# Mutations in a minibinder against IprA

The target was the bacterial IprA winged helix-turn-helix domain-containing protein.

Target sequence: MGNIMNPKVVMPLHTLTRFKPFAQIDSLIHHFLPHAEIEHFSANRLLHLDRKGERACLILLEGLVDISRIDDGILKGTLKAPFVAGISHPDYMGNAFHLMSATAVKVAILPYKSAMTIIREQKLWEDYSNYLLYIMGLHSTLSNHSIGLRSRDIIRDCLFDLMNENEQYRLKTNACKYIIEKTALSRSGVMGILADMKKENIIGIQRGVLIFINDEQNSHRND

Starting binder: ETALQRDALRAAAAFMALARRPTLRNGRRLRREMRRFIRRAERLGSIPPARADYILELLRRAIAVAIGQLTFDELFDWLERN

The predicted pose of the binder on its target:
């Protein structure tokens, strides 16, 4: 019963809404619409960020779209109109995420190159900058159920850096202090994560000194 | 301009890299690429100086949130004041 009232799930949505640059998104949409084709989709349709091999910019005008990770299908969140997809990264062609209509949606679609040409020619770089900041906030919000995992990834990277240090230096270095000095993460947060990693037998620490790192079945250090 | 567009695309790539892996290295990369983009846009008259300064200050705080050095509440409090 208590799980259906989890404040963390509600808080990210409210934070995202207050961070959303509506005026800048509306400005981009205003300039894009004359060059876009209007399309309607019923619910539960996959929305593609390419059309016949050509990268596309997709504008959500009405409705809701679910975003999920391609590799595991886990729902990451729901996006409300107005929204613009497909212009935040050169390689973002839906490779990491699916966009699935959650309701009937009204969209406008134009080529990616046309959208970027319009931004350049109409000098919309301020609007685009605010949009990019929002996209970063959106990705952070959609991943915030993994906030501890992000800190854990940071700590894991630091531990690999420490393992690659001169061995005599490593053996004289307190691992927790090393991480705090490199990352500015809180001491209690670092200690908690290191304790968890020890319990999981991912790392070995003796008297504060990093002894070993046990890669999990899938090594992601090189990703 | 072609140079400005190239800067924007490098900044966008850095945004996605940080979002995928919130490391100090990726945070420094994003700050560098976005600063280059914003300052060029400012020099070319596409972004007013006060807006460029604001965007870069917000960026610094957003990066800190992404890498766990600032909370959303602290960023939010700053946004309410600014």
């Amino acid at each position: 019963m208590g799980n259906i009232m989890n404040p963390k799930v509600v808080m990210p949505l409210h934070t995202l809404t207050r961070f959303k640059p509506f005026a800048q998104i509306d400005s981009l949409i205003h300039h894009f619409l004359p060059h876009a084709e209007i399309e309607h989709f019923s619910a539960n349709r996959l929305l593609h960020l390419d059309r016949k091999g050509e990268r596309a910019c997709l504008i959500l005008l009405e409705g809701l779209v679910d975003i999920s990770r391609i590799d595991d299908g886990i729902l990451k969140g729901t996006l409300k109109a107005p929204f613009v997809a497909g212009i935040s990264h050169p390689d973002y062609m839906g490779n990491a995420f699916h966009l699935m209509s959650a309701t009937a949606v009204k969209v406008a679609i134009l080529p990616y190159k046309s959208a970027m040409t319009i931004i350049r020619e109409q000098k919309l770089w301020e609007d685009y900058s605010n949009y990019l900041l929002y996209i970063m906030g959106l990705h952070s919000t959609l991943s915030n159920h993994s906030i501890g995992l992000r800190s854990r990834d940071i700590i894991r990277d630091c531990l690999f850096d420490l393992m690659n240090e001169n061995e005599q230096y490593r053996l004289k270095t307190n691992a927790c202090k090393y991480i705090i000095e490199k990352t500015a993460l809180s001491r209690s947060g670092v200690m908690g994560i290191l304790a968890d990693m020890k319990k999981e037998n991912i790392i070995g620490i003796q008297r504060g000194v990093l002894i070993f790192i046990n890669d999990e079945q899938n090594s992601h250090r090189n990703d | 301009e072609t140079a400005l567009q190239r800067d924007a695309l490098r900044a966008a790539a850095a945004f996605m890299a940080l979002a995928r892996r919130p490391t100090l290295r990726n945070g420094r990369r994003l700050r560098r690429e976005m600063r280059r983009f914003i300052r060029r846009a400012e020099r070319l008259g596409s972004i007013p100086p006060a807006r460029a300064d604001y965007i870069l200050e917000l960026l610094r705080r957003a990066i800190a949130v992404a890498i766990g050095q600032l909370t959303f509440d602290e960023l939010f409090d700053w946004l309410e004041r600014n």

Every structure and outcome described here was predicted by computation, and none was measured.

## Ile38Phe

The first mutant placed an aromatic ring at Ile38, in binder helix 2. The starting design had no reliable placement on the target, so the isoleucine's partners were unknown. Predicted binding was weaker. The mutant's placement was also uncertain, leaving the loss unexplained, and the starting design remained the incumbent, the best design so far.

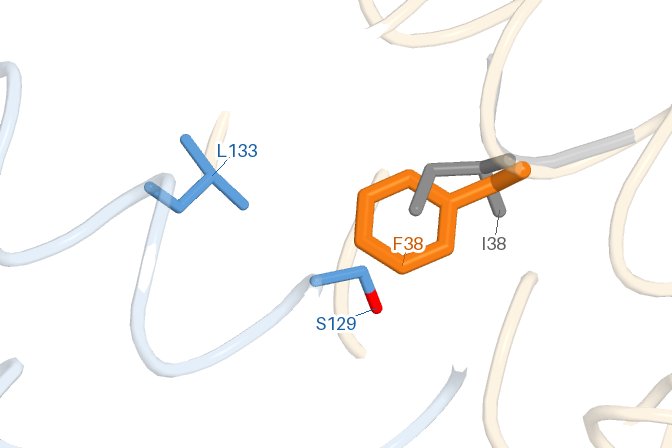
Ile38Phe with target Ser129 and Leu133, showing the old side chain in gray, the new in orange and target residues in blue. The close-ups each come from a single predicted structure, whose polar contacts are dashed; only those that persist from model to model count as bonds in the text.

## Phe72Leu

Phe72, in binder helix 4 and without assignable contacts, became leucine. Predicted binding hardly changed. Since neither design docked convincingly, this said little about the ring's value.

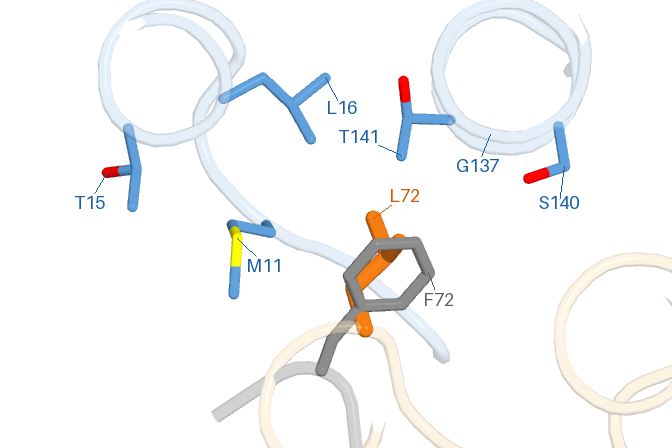
Phe72Leu with target Met11, Thr15, Leu16, Ser140 and Thr141.

## Leu4Glu

In binder helix 1, a negative charge replaced hydrophobic Leu4, whose partners were unknown. Predicted binding stayed about level. The mutant had no dependable pose, and leucine was retained.

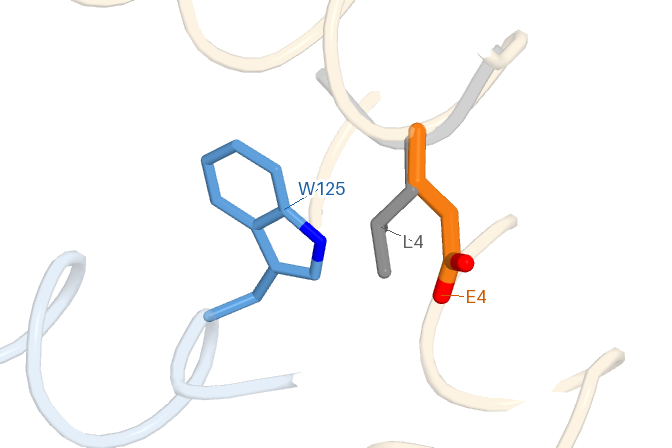
Leu4Glu with target Trp125.

## Met16Lys

Met16, also in binder helix 1 with no defined partners, became positively charged lysine. The result was weaker predicted binding. A charge may suit this position less than a hydrophobic chain, though no trustworthy pose showed why.

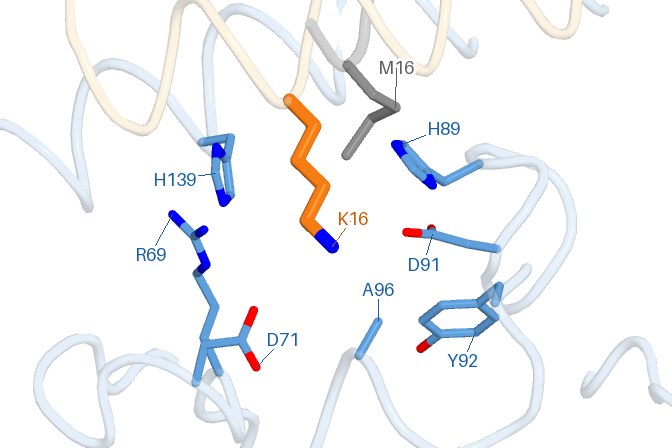
Met16Lys with target Arg69, Asp71, His89 and His139.

## Leu9Val

Shorter, beta-branched valine replaced Leu9 of binder helix 1, whose contacts were undetermined. This made little difference to predicted binding. The binder's position remained ambiguous, and the incumbent stood.

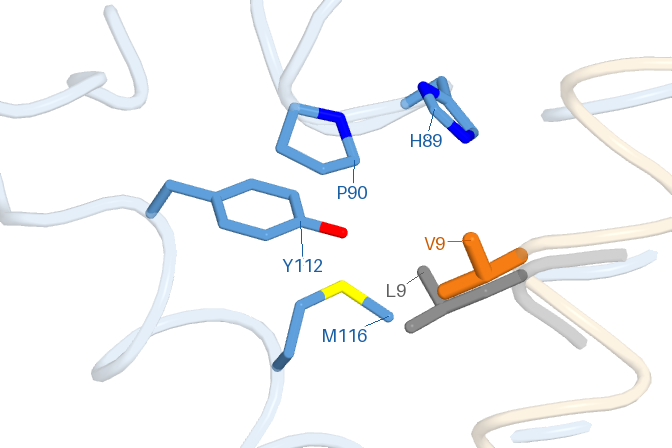
Leu9Val with target His89, Pro90, Tyr112 and Met116.

## Ser46Glu

Ser46, a binder loop residue with no established contacts, became glutamate. The modelled interface improved, and this mutant became the incumbent. The binder now had a credible pose, with Glu46 lying against target Lys123 and Trp125 and forming a salt bridge to the lysine. Glutamate's greater reach and negative charge probably supplied an anchor that serine could not.

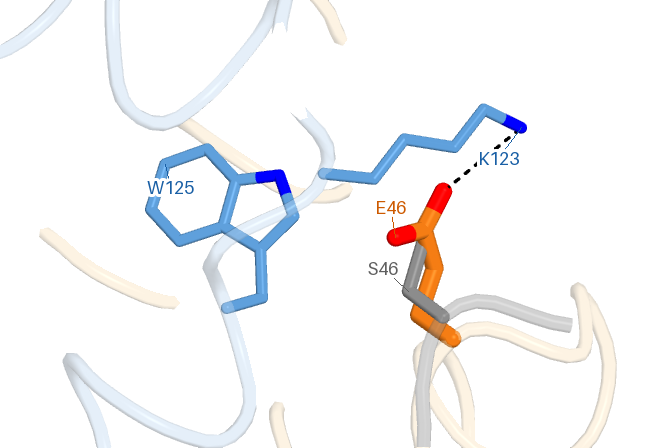
Ser46Glu with target Lys123 and Trp125.

## Leu59Phe

Leu59 in binder helix 3 rested against target Leu133. With phenylalanine there, the modelled interface deteriorated. The ring still met Leu133, but the binder shifted, suggesting that the site had little room for extra bulk.

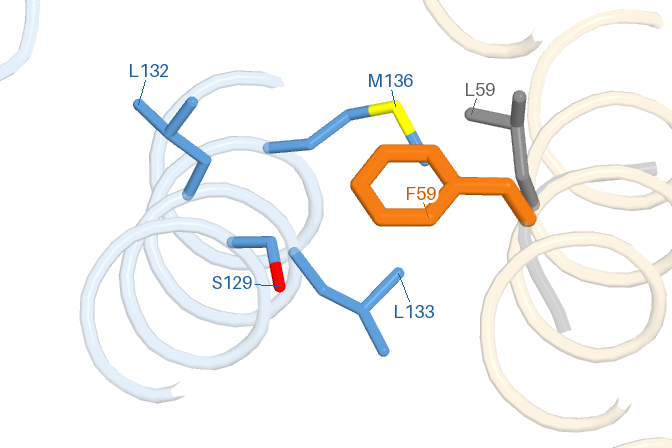
Leu59Phe with target Ser129, Leu132, Leu133 and Met136.

## Met16Ala

In the incumbent, binder Met16 contacted target His89 and His139. Cutting it back to alanine weakened predicted binding, and the binder could no longer be placed reliably. As lysine had also fared poorly, the position seemed to need both length and hydrophobic character, which suit packing against histidine rings.

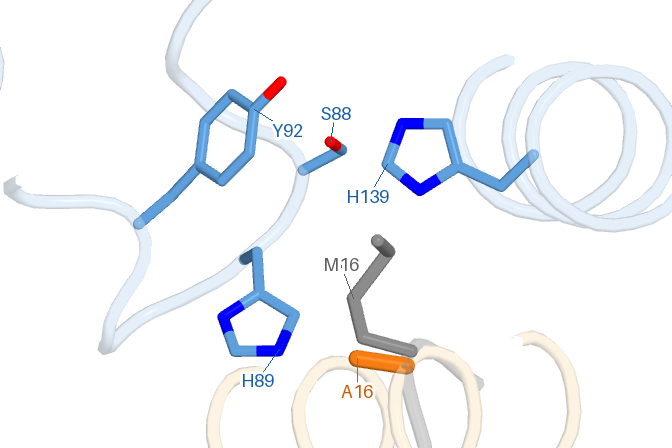
Met16Ala with target Ser88, His89, Tyr92 and His139.

## Ala66Gly

Ala66 of binder helix 3, which only grazed target Ser140, His145 and Ser146, became glycine. Predicted binding was much the same, so alanine stayed. Gly66 brushed only Ser140, and the pose moved: binder Leu30 and Phe72 gained target Met136 and Met11, respectively, while binder Met16 lost target His139. These changes may have offset one another.

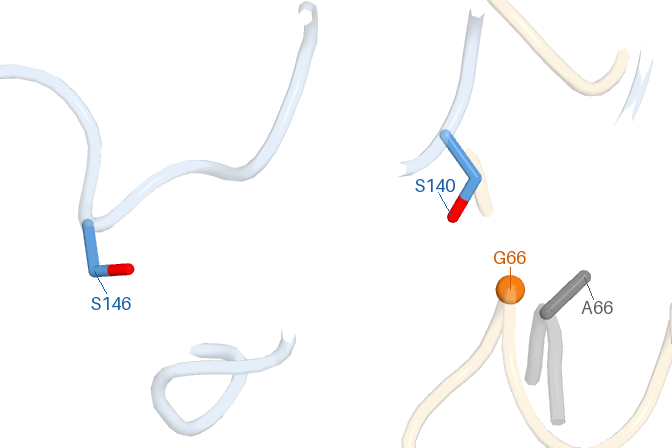
Ala66Gly with target Ser140 and Ser146.

## Ala13Gly

Glycine next replaced Ala13 in binder helix 1, which had no consistent target contact. The modelled interface was neither clearly better nor worse, and the incumbent held. Gly13 lightly touched target Pro90 and Met93, while binder Met16 gained target Met93 and binder Phe72 gained target Met11. Glycine's low helix propensity may have cancelled any benefit.

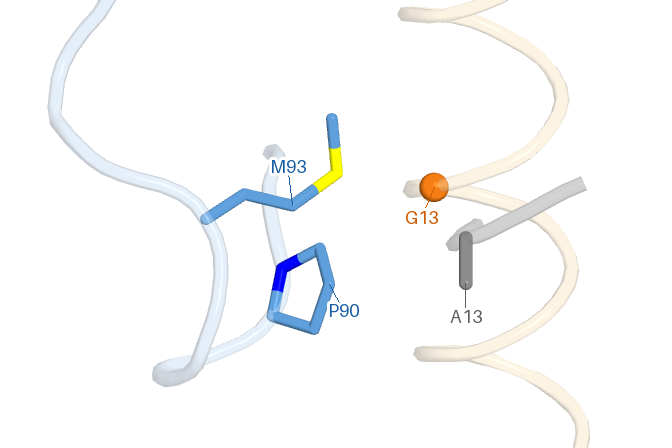
Ala13Gly with target Pro90 and Met93.

## Leu59Ala

Binder Leu59, in contact with target Leu133, was shortened to alanine. Predicted binding was stronger, making Ser46Glu/Leu59Ala the incumbent. Ala59 still reached Leu133, although binder Met34 lost its contact with target Ser129. Alanine thus outranked leucine, which outranked phenylalanine, so a small side chain plausibly let the helices fit together more easily.

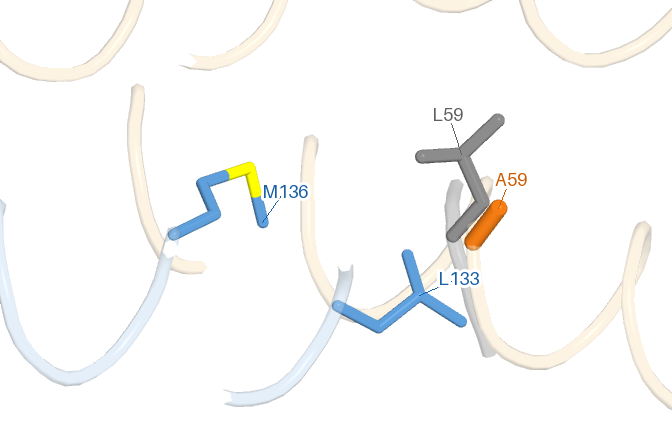
Leu59Ala with target Leu133 and Met136.

## Glu46Pro

Proline replaced Glu46, the binder loop residue lying against target Lys123 and Trp125. The modelled interface deteriorated sharply, and no convincing pose remained. Like serine, proline lacks the reach and charge to engage the lysine, and its rigid backbone may also have distorted the loop.

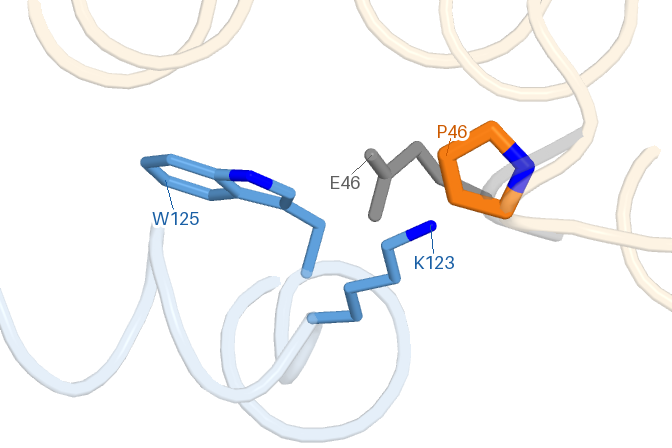
Glu46Pro superimposed on the incumbent's pose, with target Lys123 and Trp125.

## Ile55His

Ile55 in binder helix 3 made only glancing contact with target Glu126, Ser129, Asn130 and Leu133. Exchanging it for histidine gave weaker predicted binding. His55 pressed against Asn130 and Leu133, and the binder moved. Closer contact did not help, perhaps because a polar ring is costly to bury.

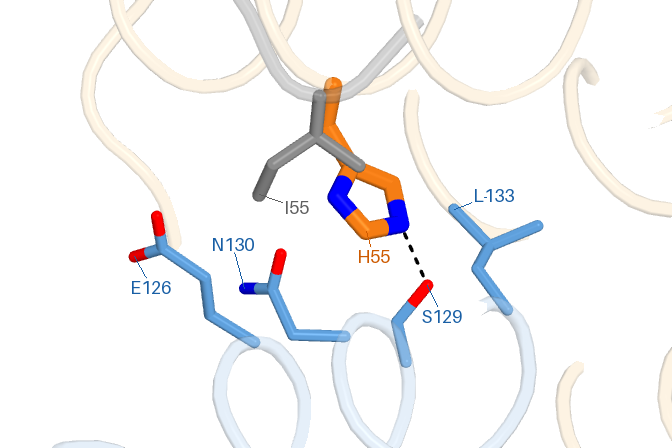
Ile55His with target Glu126, Ser129, Asn130 and Leu133.

## Ile67Met

Ile67, farther along binder helix 3 and lacking a steady target partner, became methionine. Predicted binding was essentially unchanged, and isoleucine was kept. Methionine found no lasting contact either, which probably explained the indifference.

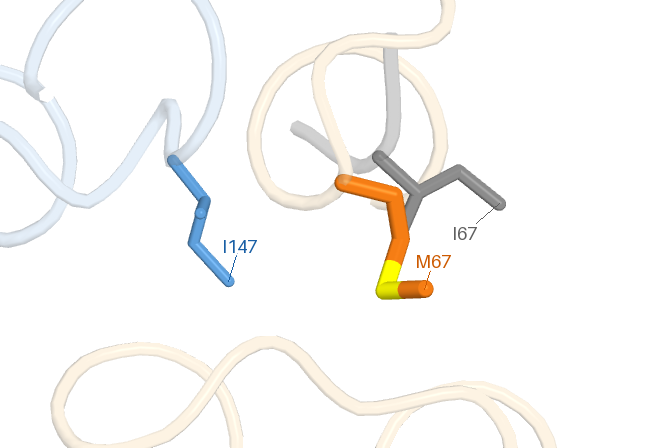
Ile67Met with target Ile147.

## Phe37Trp

Phe37 of binder helix 2, seated against target Trp125 and Ser129, was enlarged to tryptophan. Predicted binding became far weaker, and the binder lost its defined placement. The larger indole ring may have overfilled a space that accommodated phenylalanine.

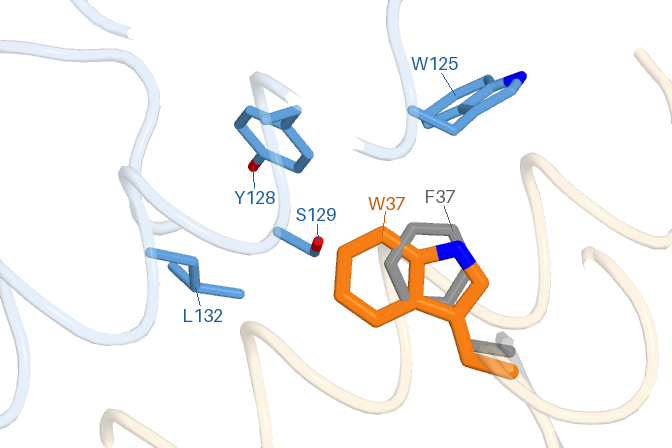
Phe37Trp with target Trp125, Tyr128, Ser129 and Leu132.

## Arg51Lys

Arg51 in binder helix 3 lay against target Glu126 and formed a salt bridge with it. When lysine took its place, the modelled interface deteriorated. Lys51 kept both interactions, the pose shifted, and binder Ala12 gained target His89. These contacts did not explain the loss, though arginine's broader charged group may have offered better geometry.

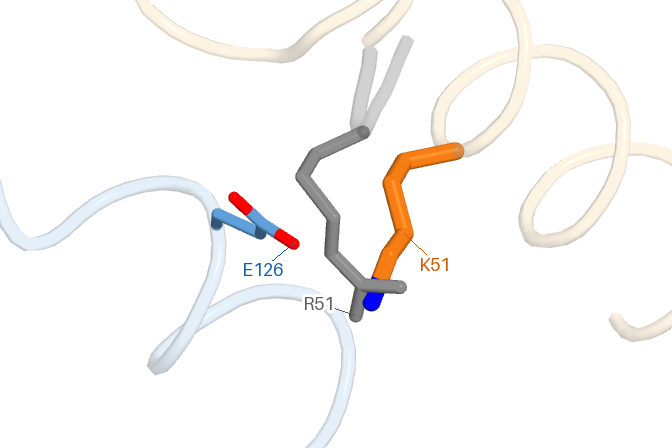
Arg51Lys with target Glu126.

## Ala62His

Ala62 in binder helix 3, which just brushed target Met136, became histidine. Predicted binding was far stronger, and the mutant became the incumbent. His62 settled against target Leu133 as the binder repositioned. Binder Thr2 gained target Arg120, binder Phe72 gained target Ser140, and binder Ala12 traded target Leu132 for His89. Meanwhile, binder Ala59 and Phe76 lost target Leu133 and Arg18, respectively. The benefit may have come from this wider rearrangement as well as from the ring itself.

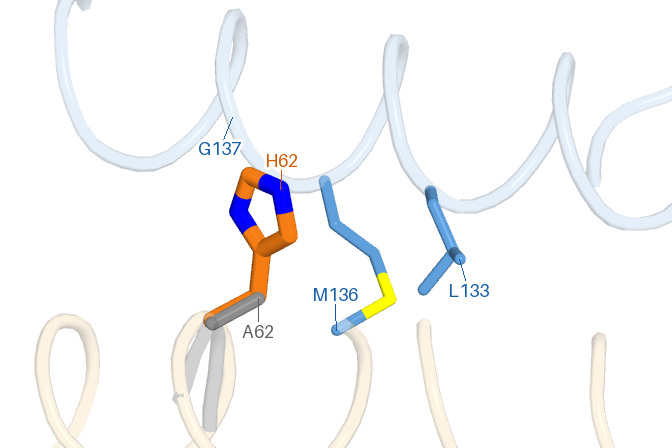
Ala62His, with the two binders superimposed, beside target Leu133, Met136 and Gly137.

## The Ser46Glu/Leu59Ala/Ala62His design

The best design overall carried Ser46Glu/Leu59Ala/Ala62His. Its interface was confidently modelled, and its predicted binding was far stronger than that of the starting design.

Final binder: ETALQRDALRAAAAFMALARRPTLRNGRRLRREMRRFIRRAERLGEIPPARADYILELARRHIAVAIGQLTFDELFDWLERN

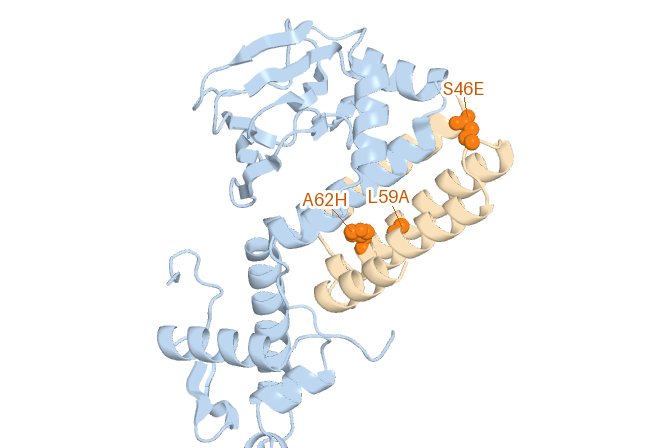
The whole final complex, with the target in pale blue, the binder in pale orange and side chains that differ from the start as orange spheres.

## What the predictions favored against IprA

The predictions favored hydrophobic packing along the target's helical stretch from Trp125 to Thr141. Binder Leu4, Ala8 and Phe37 gathered around target Trp125, binder Phe15 and Leu30 met target Met136, and binder Leu58 and His62 covered target Leu133. Elsewhere, binder Met16 lay on target His89 and Met93, and binder Phe76 and Leu79 on target Phe19.

Complementary charges accompanied this packing. Binder Glu46, Arg51, Arg20 and Glu80 formed salt bridges with target Lys123, Glu126, Asp71 and Arg18, respectively, although only the first two pairs were probed by mutation.

Among the binder residues compared, the predictions preferred a long hydrophobic methionine at 16, phenylalanine at 37, acidic glutamate at 46, arginine at 51 and nonpolar isoleucine at 55. They also favored a small alanine at 59 and a histidine ring at 62, the latter tested only alongside Glu46 and Ala59. They argued against extra bulk at 37 or 59, phenylalanine at 38, lysine or alanine at 16, proline at 46, histidine at 55 and even the charge-preserving lysine at 51.